Student: The target is N-(5'-phosphoribosyl)anthranilate isomerase from Companilactobacillus: MTKIKICGLMTLDDIRAVNTAKPDLAGFIFAGGRHHLELDQALKMRQALDPAIPSVGVFVNAPINEMLKTYRSGAISMIQLHGSEEEGTVTTLQKNNIPIINVFKPNQLNPDTKADYIMLDSGTGNGKPVDWTKLQITTDKPLIIAGALDINNIKQAIKTTKPTIVDLSRGVETEGIKDPQKIIDIVKLVHSI
The starting minibinder is: MSLSKEEFEKLSSFDGYVSMKEYELDIIVRAFLKEVYEIIGDFEEYDKVKKAAYRIMDRLVKQ

Structure prediction before any mutation:
């Protein structure tokens, strides 16, 4: 059964939608971008989020102490490194018993990463997905695929890459805002495959 | 402040910026929302402002 992460949650309404849909992971973004959260916001959202749903903190080249502070606050239970972080950062965070997702472009995968999960971010920055049929992925680590995934392409992406987890953000939004019905529908679809 | 092309592409890929125009507008929106955050003490009211700002930005980018 493929698991699903809904990322880029910005509001308590988004949390209510996630609590209804029950994805396997929820993403809180602390990096720049439209989905950016201040720590106080993330704490309020964590308090409202179903305790059974782990929250993943997403960072881009953040100082280790900032990531540790965020983890120790209780806002998140996993860290996703989405920048150019070195393996020393991965192992330092892991020494604090923090599960780590390390993100790569498909053609830049480091098979020797010590991270607990590998994410392949196949997006191009223009909203178009990359052709998953061209990916040759060989890893014993749990695989997460991301990048412009939505209701129209997710089934083919899962069948082609057979990931452990699929990750969505803008693919469940309408007019730049998370759409509760899209979240419910995509979670139901992915869990039925 | 400038990002490397690789850093911008990684951030843009995950957050889904479709253009440099959208990225530049988001910088302005995030600066505005930070000031509003310091003023509004109620998360529900802040959430309403945040949703309105991103809805407007989305419409401007699509024009």
């Amino acid at each position: 059964m493929t698991k699903i992460k809904i990322c880029g949650l910005m509001t308590l309404d988004d949390i209510r939608a996630v609590n209804t849909a029950k994805p396997d992971l929820a993403g809180f973004i602390f990096a720049g971008g439209r989905h950016h959260l201040e720590l106080d916001q993330a704490l309020k959202m964590r308090q409202a989020l179903d305790p059974a749903i782990p929250s993943v903190g997403v960072f881009v080249n953040a100082p280790i102490n900032e990531m540790l502070k965020t983890y120790r606050s209780g806002a998140i239970s996993m860290i996703q490194l989405h920048g150019s972080e070195e393996e020393g950062t991965v192992t330092t965070l892991q020494k604090n018993n923090i599960p780590i997702i390390n993100v790569f472009k498909p053609n830049q995968l480091n098979p020797d990463t010590k991270a607990d999960y590998i994410m392949l971010d196949s997006g191009t920055g223009n909203g178009k997905p990359v052709d998953w049929t061209k990916l040759q992925i060989t890893t014993d680590k749990p695989l997460i695929i991301a990048g412009a995934l939505d209701i129209n392409n997710i089934k083919q992406a899962i069948k082609t890459t057979k990931p452990t987890i699929v990750d969505l953000s803008r693919g469940v939004e309408t007019e730049g805002i998370k759409d509760p019905q899209k979240i419910i529908d995509i979670v139901k679809l992915v869990h039925s495959i | 402040m400038s990002l490397s092309k690789e850093e911008f592409e990684k951030l843009s890929s995950f957050d889904g910026y479709v253009s440099m125009k959208e990225y530049e507008l988001d910088i302005i929106v995030r600066a505005f929302l930070k000031e509003v955050y310091e003023i509004i003490g109620d998360f529900e009211e802040y959430d309403k402002v945040k949703k309105a700002a991103y809805r407007i930005m989305d419409r401007l980018v699509k024009q």

Tutor: Every structure and outcome here comes from computation, so the verdicts reflect predicted interfaces rather than measured affinities.

Student: In the binder, loop residue S13 hydrogen-bonds to the backbone of target G123, and R30 in helix 2 to that of target G33. Do S13D and R30D together weaken binding?

Tutor: No, predicted binding is stronger, and this mutant becomes the working design. Binder D13 forms a salt bridge with target K105 and a hydrogen bond to the G125 backbone, while D30 only grazes target G33 and H36. The new charge pair may help, but neither change is tested alone.

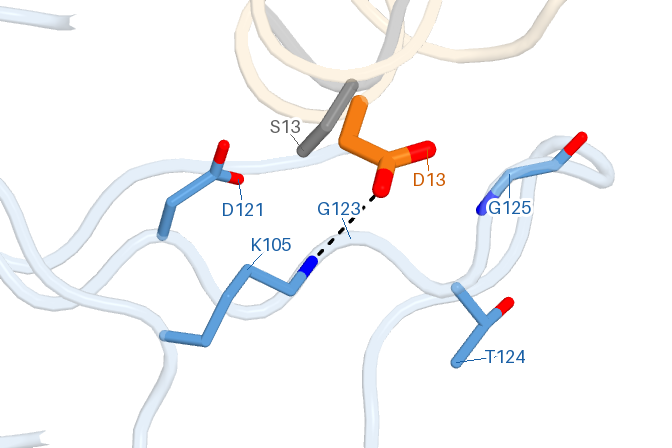
S13D beside target K105, G123 and G125, with the old side chain gray, the new one orange and target residues blue. Throughout, dashed lines are the polar contacts of just the one model drawn; some don't hold up in repeat predictions, and the text doesn't count them.

Student: Binder E22, in helix 2, forms salt bridges with target R34 and R170. After E22Y, does binding go down?

Tutor: Yes, it is predicted to fall sharply, and no reliable pose emerges. A bulky, neutral ring may fit poorly beside these arginines, though lost charge and added size can't be separated here.

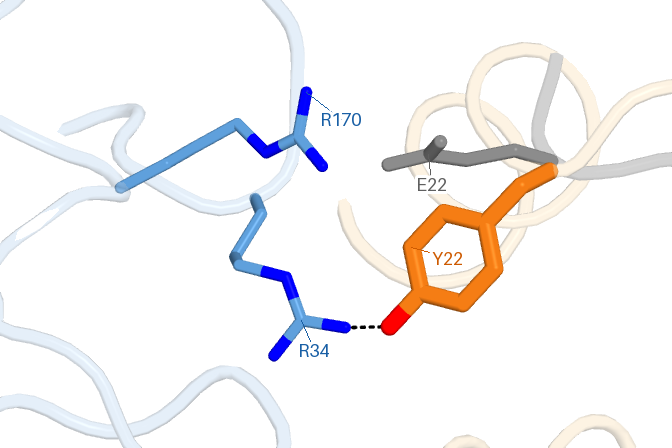
E22Y with target R34 and R170.

Student: Binder Y37, also in helix 2, lies against target E38 and Q41 and hydrogen-bonds to D40. What's the likely effect of Y37R?

Tutor: Likely a gain in binding, so the working design takes it on. The arginine forms a salt bridge with target D40, and a positive charge plausibly suits this acidic patch better.

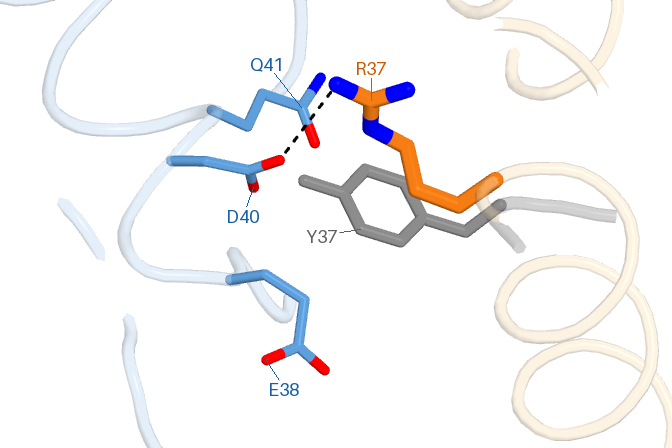
Y37R with target E38, D40 and Q41.

Student: Binder D13 now hydrogen-bonds to the target's G125 backbone, and F43 in helix 3 rests on target D40, Q41 and K44. Would dropping the D13S, F43P mutant mean missing a better binder?

Tutor: No, predicted binding declines. The serine hydrogen-bonds to target K105 and D121, but the proline reaches only K44. Proline offers less surface and can disturb a helix, although the lost aspartate may also matter.

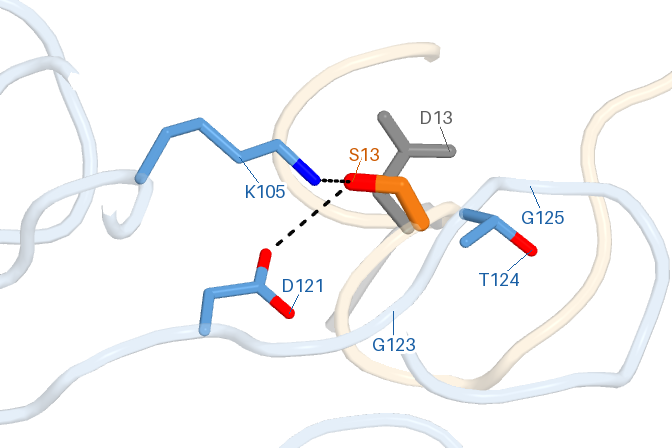
D13S with target K105, D121 and G125.

Student: In the binder's helix 3, Y46 brushes target Q41, and D58 sits against target E175 and G176. Is Y46L with D58E stronger or weaker than the working design?

Tutor: Much weaker in the prediction, with no dependable pose. A longer acid might be repelled by target E175, but the leucine could equally be responsible.

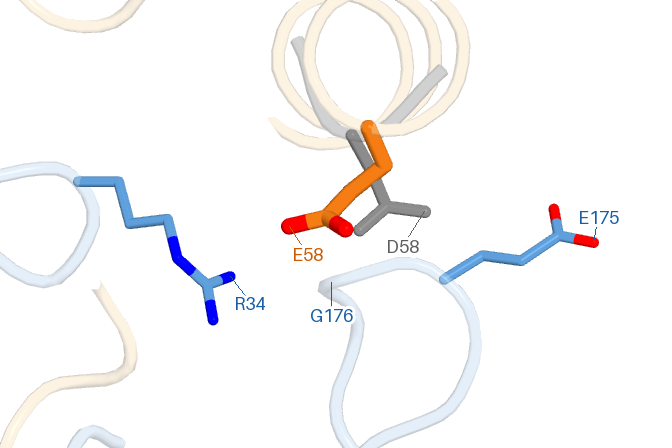
D58E with target R34, E175 and G176.

Student: Binder K10, in helix 1, hydrogen-bonds to target S84 and the G83 backbone, while E22 pairs with the two arginines. Claim: K10I with E22L binds better. Agree or disagree?

Tutor: Disagree; it is predicted to bind far worse and finds no convincing placement. Neither hydrophobic side chain can make those polar contacts, which may explain the loss.

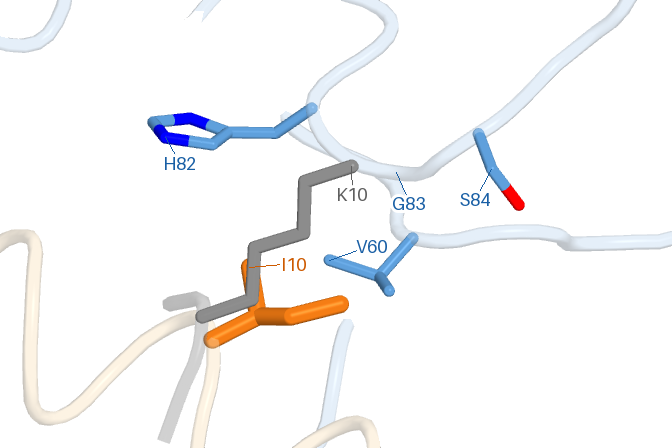
K10I with target H82, G83 and S84.

Student: Binder L3, in a loop, touches target G32 and V60, and E44 in helix 3 forms a salt bridge with target R16. Do L3I and E44F make a weaker binder?

Tutor: Yes, far weaker as modelled, with an uncertain pose. Phenylalanine cannot keep the salt bridge, though isoleucine's different branching may contribute too.

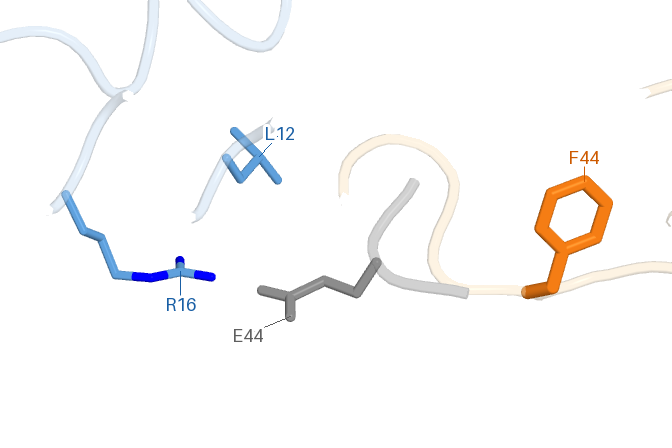
E44F, laid onto the earlier design's pose, with target L12 and R16.

Student: Binder loop residue D15 hydrogen-bonds to target H35 and S169, and K10 to G83 and S84. After K10L and D15Y, does binding go down?

Tutor: Yes, the predicted drop is large, and the binder has no clear position. Tyrosine may be too big for the aspartate's polar niche, and leucine gives up the lysine's hydrogen bonds.

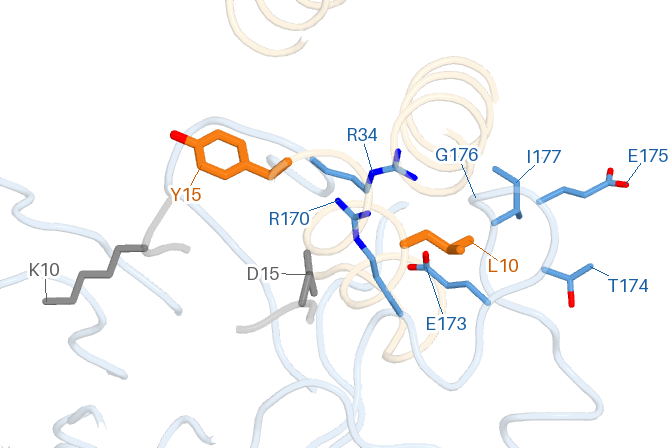
D15Y and K10L, laid onto the earlier design's pose, with target R34, R170 and E175.

Student: In the binder's helix 2, D26 touches target G33 and hydrogen-bonds to the R34 backbone, while K34 skims target H36 and E38. What's the likely effect of D26I with K34R?

Tutor: Likely a large loss in binding, without a trustworthy pose. K34R keeps its charge, so I suspect isoleucine's inability to hydrogen-bond, but the pair doesn't settle that.

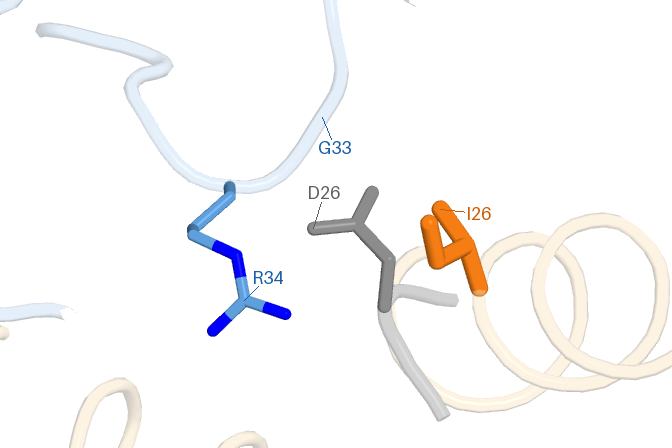
D26I with target G33 and R34.

Student: Binder E22 and D26 both meet target R34, and E22 also reaches R170. Would skipping E22R with D26E mean missing a better binder?

Tutor: No, computed binding falls steeply and no pose is credible. An arginine facing two target arginines probably brings repulsion.

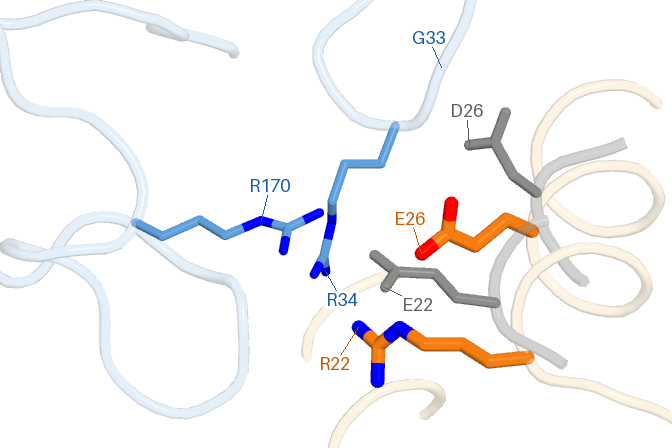
D26E and E22R with target G33, R34 and R170.

Student: Binder E22 bridges to those arginines, and R37 to target D40. Is E22F with R37F stronger or weaker than the working design?

Tutor: Weaker, by prediction. F22 makes no lasting contact, and F37 lies against target D40 and Q41. Binder D58 gains a salt bridge with target R170, apparently too little to offset the lost charge pairs.

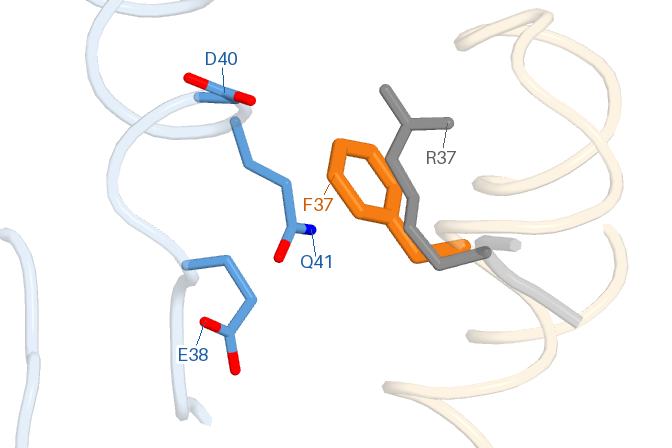
R37F with target E38, D40 and Q41.

Student: Binder F8 in helix 1 and M57 in helix 3 have no consistent target contact. Claim: F8L with M57Y binds better.

Tutor: Disagree; predicted binding is much worse. L8 still makes no regular contact and Y57 just grazes target R34, yet the pose shifts and contacts with target N61, H82 and H36 are lost. The binder's own packing may be disturbed, but the contacts don't reveal the cause.

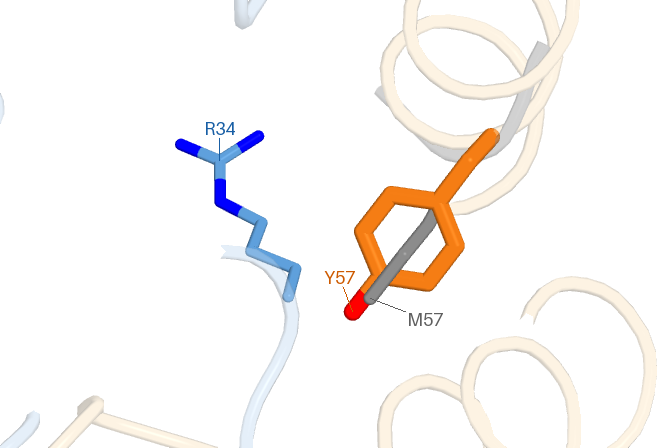
M57Y with target R34.

Student: Binder loop residue V18 lightly touches target G125, and D58 rests on E175 and G176. Do V18I and D58N weaken binding?

Tutor: Yes, greatly in the prediction, leaving no reliable pose. Both changes look mild, and the contacts don't explain so large a loss.

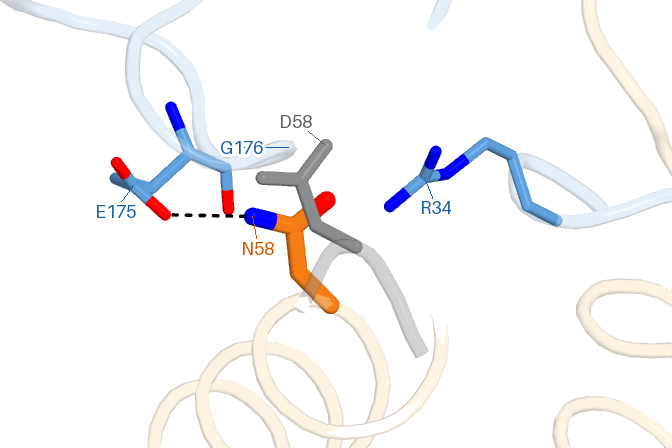
D58N with target R34, E175 and G176.

Student: Back to binder E22, paired with target R34 and R170, and D26, bonded to the R34 backbone. After E22A and D26E, does binding go down?

Tutor: Yes, it is predicted to go down. A22 loses contact, but the longer E26 takes over both salt bridges, while binder D15 loses its hydrogen bond to target H35. D26E is evidently compatible with a bound pose, which points toward the arginine in the earlier E22R, D26E mutant.

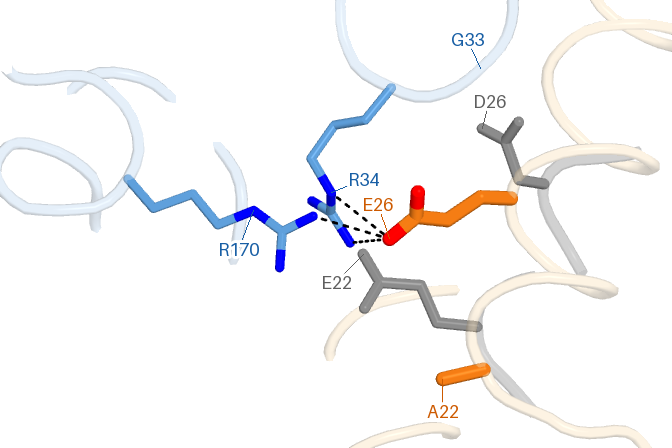
D26E and E22A with target G33, R34 and R170.

Student: Binder I27 in helix 2 has no stable target contact, and Y54 in helix 3 lies against target M10 and R34. What's the likely effect of I27Q with Y54W?

Tutor: Likely a large gain in binding, and this becomes the working design. Q27 hydrogen-bonds to the target's G32 backbone, and W54 covers G33 as well as M10 and R34. Binder E9 and L11 also gain backbone hydrogen bonds to target K105. Glycine leaves the backbone accessible, which may suit both an amide and a broad ring, but the credit can't be divided.

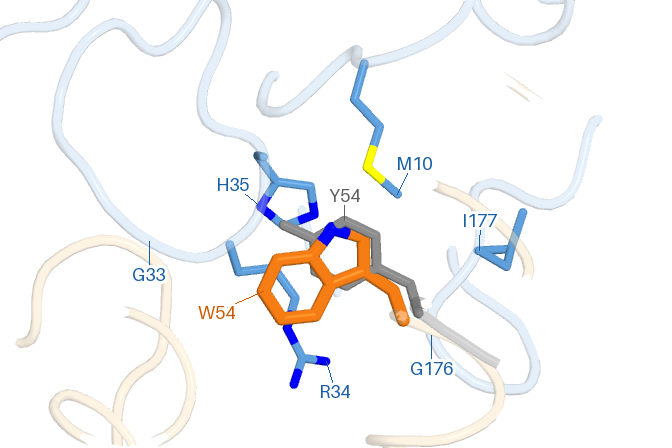
Y54W with target M10, G33 and R34.

Student: Binder E22 now pairs only with target R170. Would dropping E22Q mean missing a better binder?

Tutor: No, it is predicted to bind about the same, so E22 stays. Q22 makes no persistent contact, so that salt bridge seems dispensable in this design, perhaps because binder D26 now pairs with target R34.

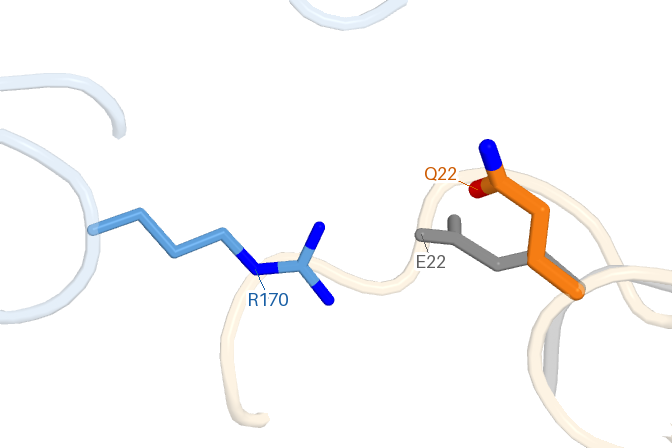
E22Q with target R170.

Student: Binder V18 now rests on target G125 and N126, and D58 on E175 and G176. Is V18M with D58N stronger or weaker?

Tutor: Much weaker as modelled. M18 only brushes target R170, N58 keeps just E175, and the pose shifts, losing the backbone bonds to K105. Both D58N mutants also enlarge V18, so either position could be responsible.

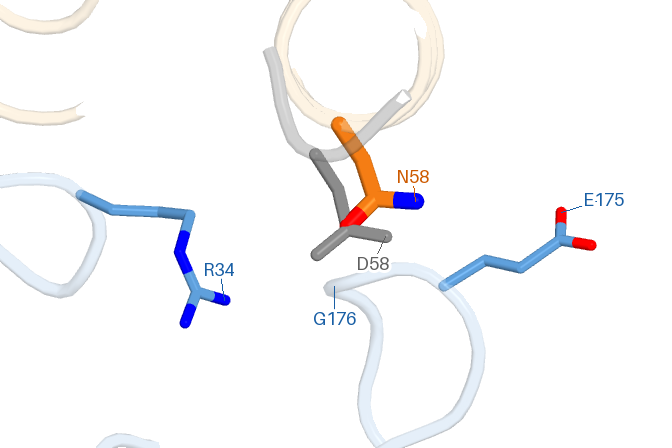
D58N with target R34, E175 and G176.

Student: Which design is best overall?

Tutor: The one carrying S13D, I27Q, R30D, Y37R and Y54W, predicted to bind far better than the start, with a confidently modelled interface: MSLSKEEFEKLSDFDGYVSMKEYELDQIVDAFLKEVREIIGDFEEYDKVKKAAWRIMDRLVKQ

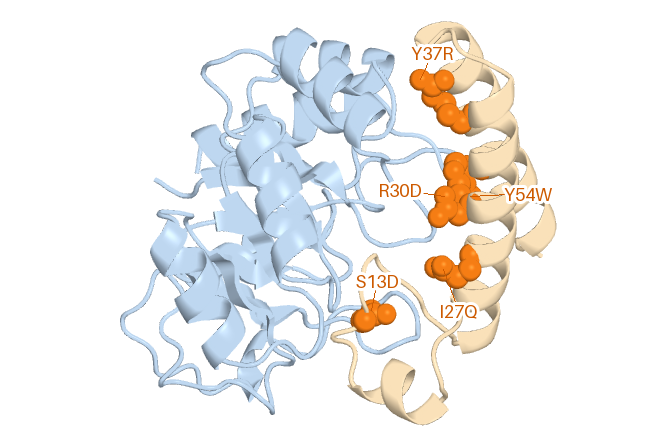
The final complex, with the target pale blue, the binder pale orange and side chains that differ from the start as orange spheres.

Student: What does this target want from a binder?

Tutor: The predictions favor polar side chains along the target's G32 to H36 loop, supplied by binder D15, D26, Q27 and D30, with the broad ring of W54 against target M10, G33 and R34. They favor complementary charges: binder R37 with target D40, E44 with R16, K51 with D13, and R55 with E175. Binder F14 and F43 add aromatic packing, and the backbone at E9 and L11 holds target K105. Of the favored changes, only Y37R is tested alone.

At binder position 22, glutamate or the similarly sized glutamine works in the best design, whereas mutants with hydrophobic or positive residues there fare worse. The predictions also argue against hydrophobic replacements at binder K10, D15, D26 and E44, proline at 43, and casual changes to F8, V18, M57 or D58, although all of those warnings come from paired changes.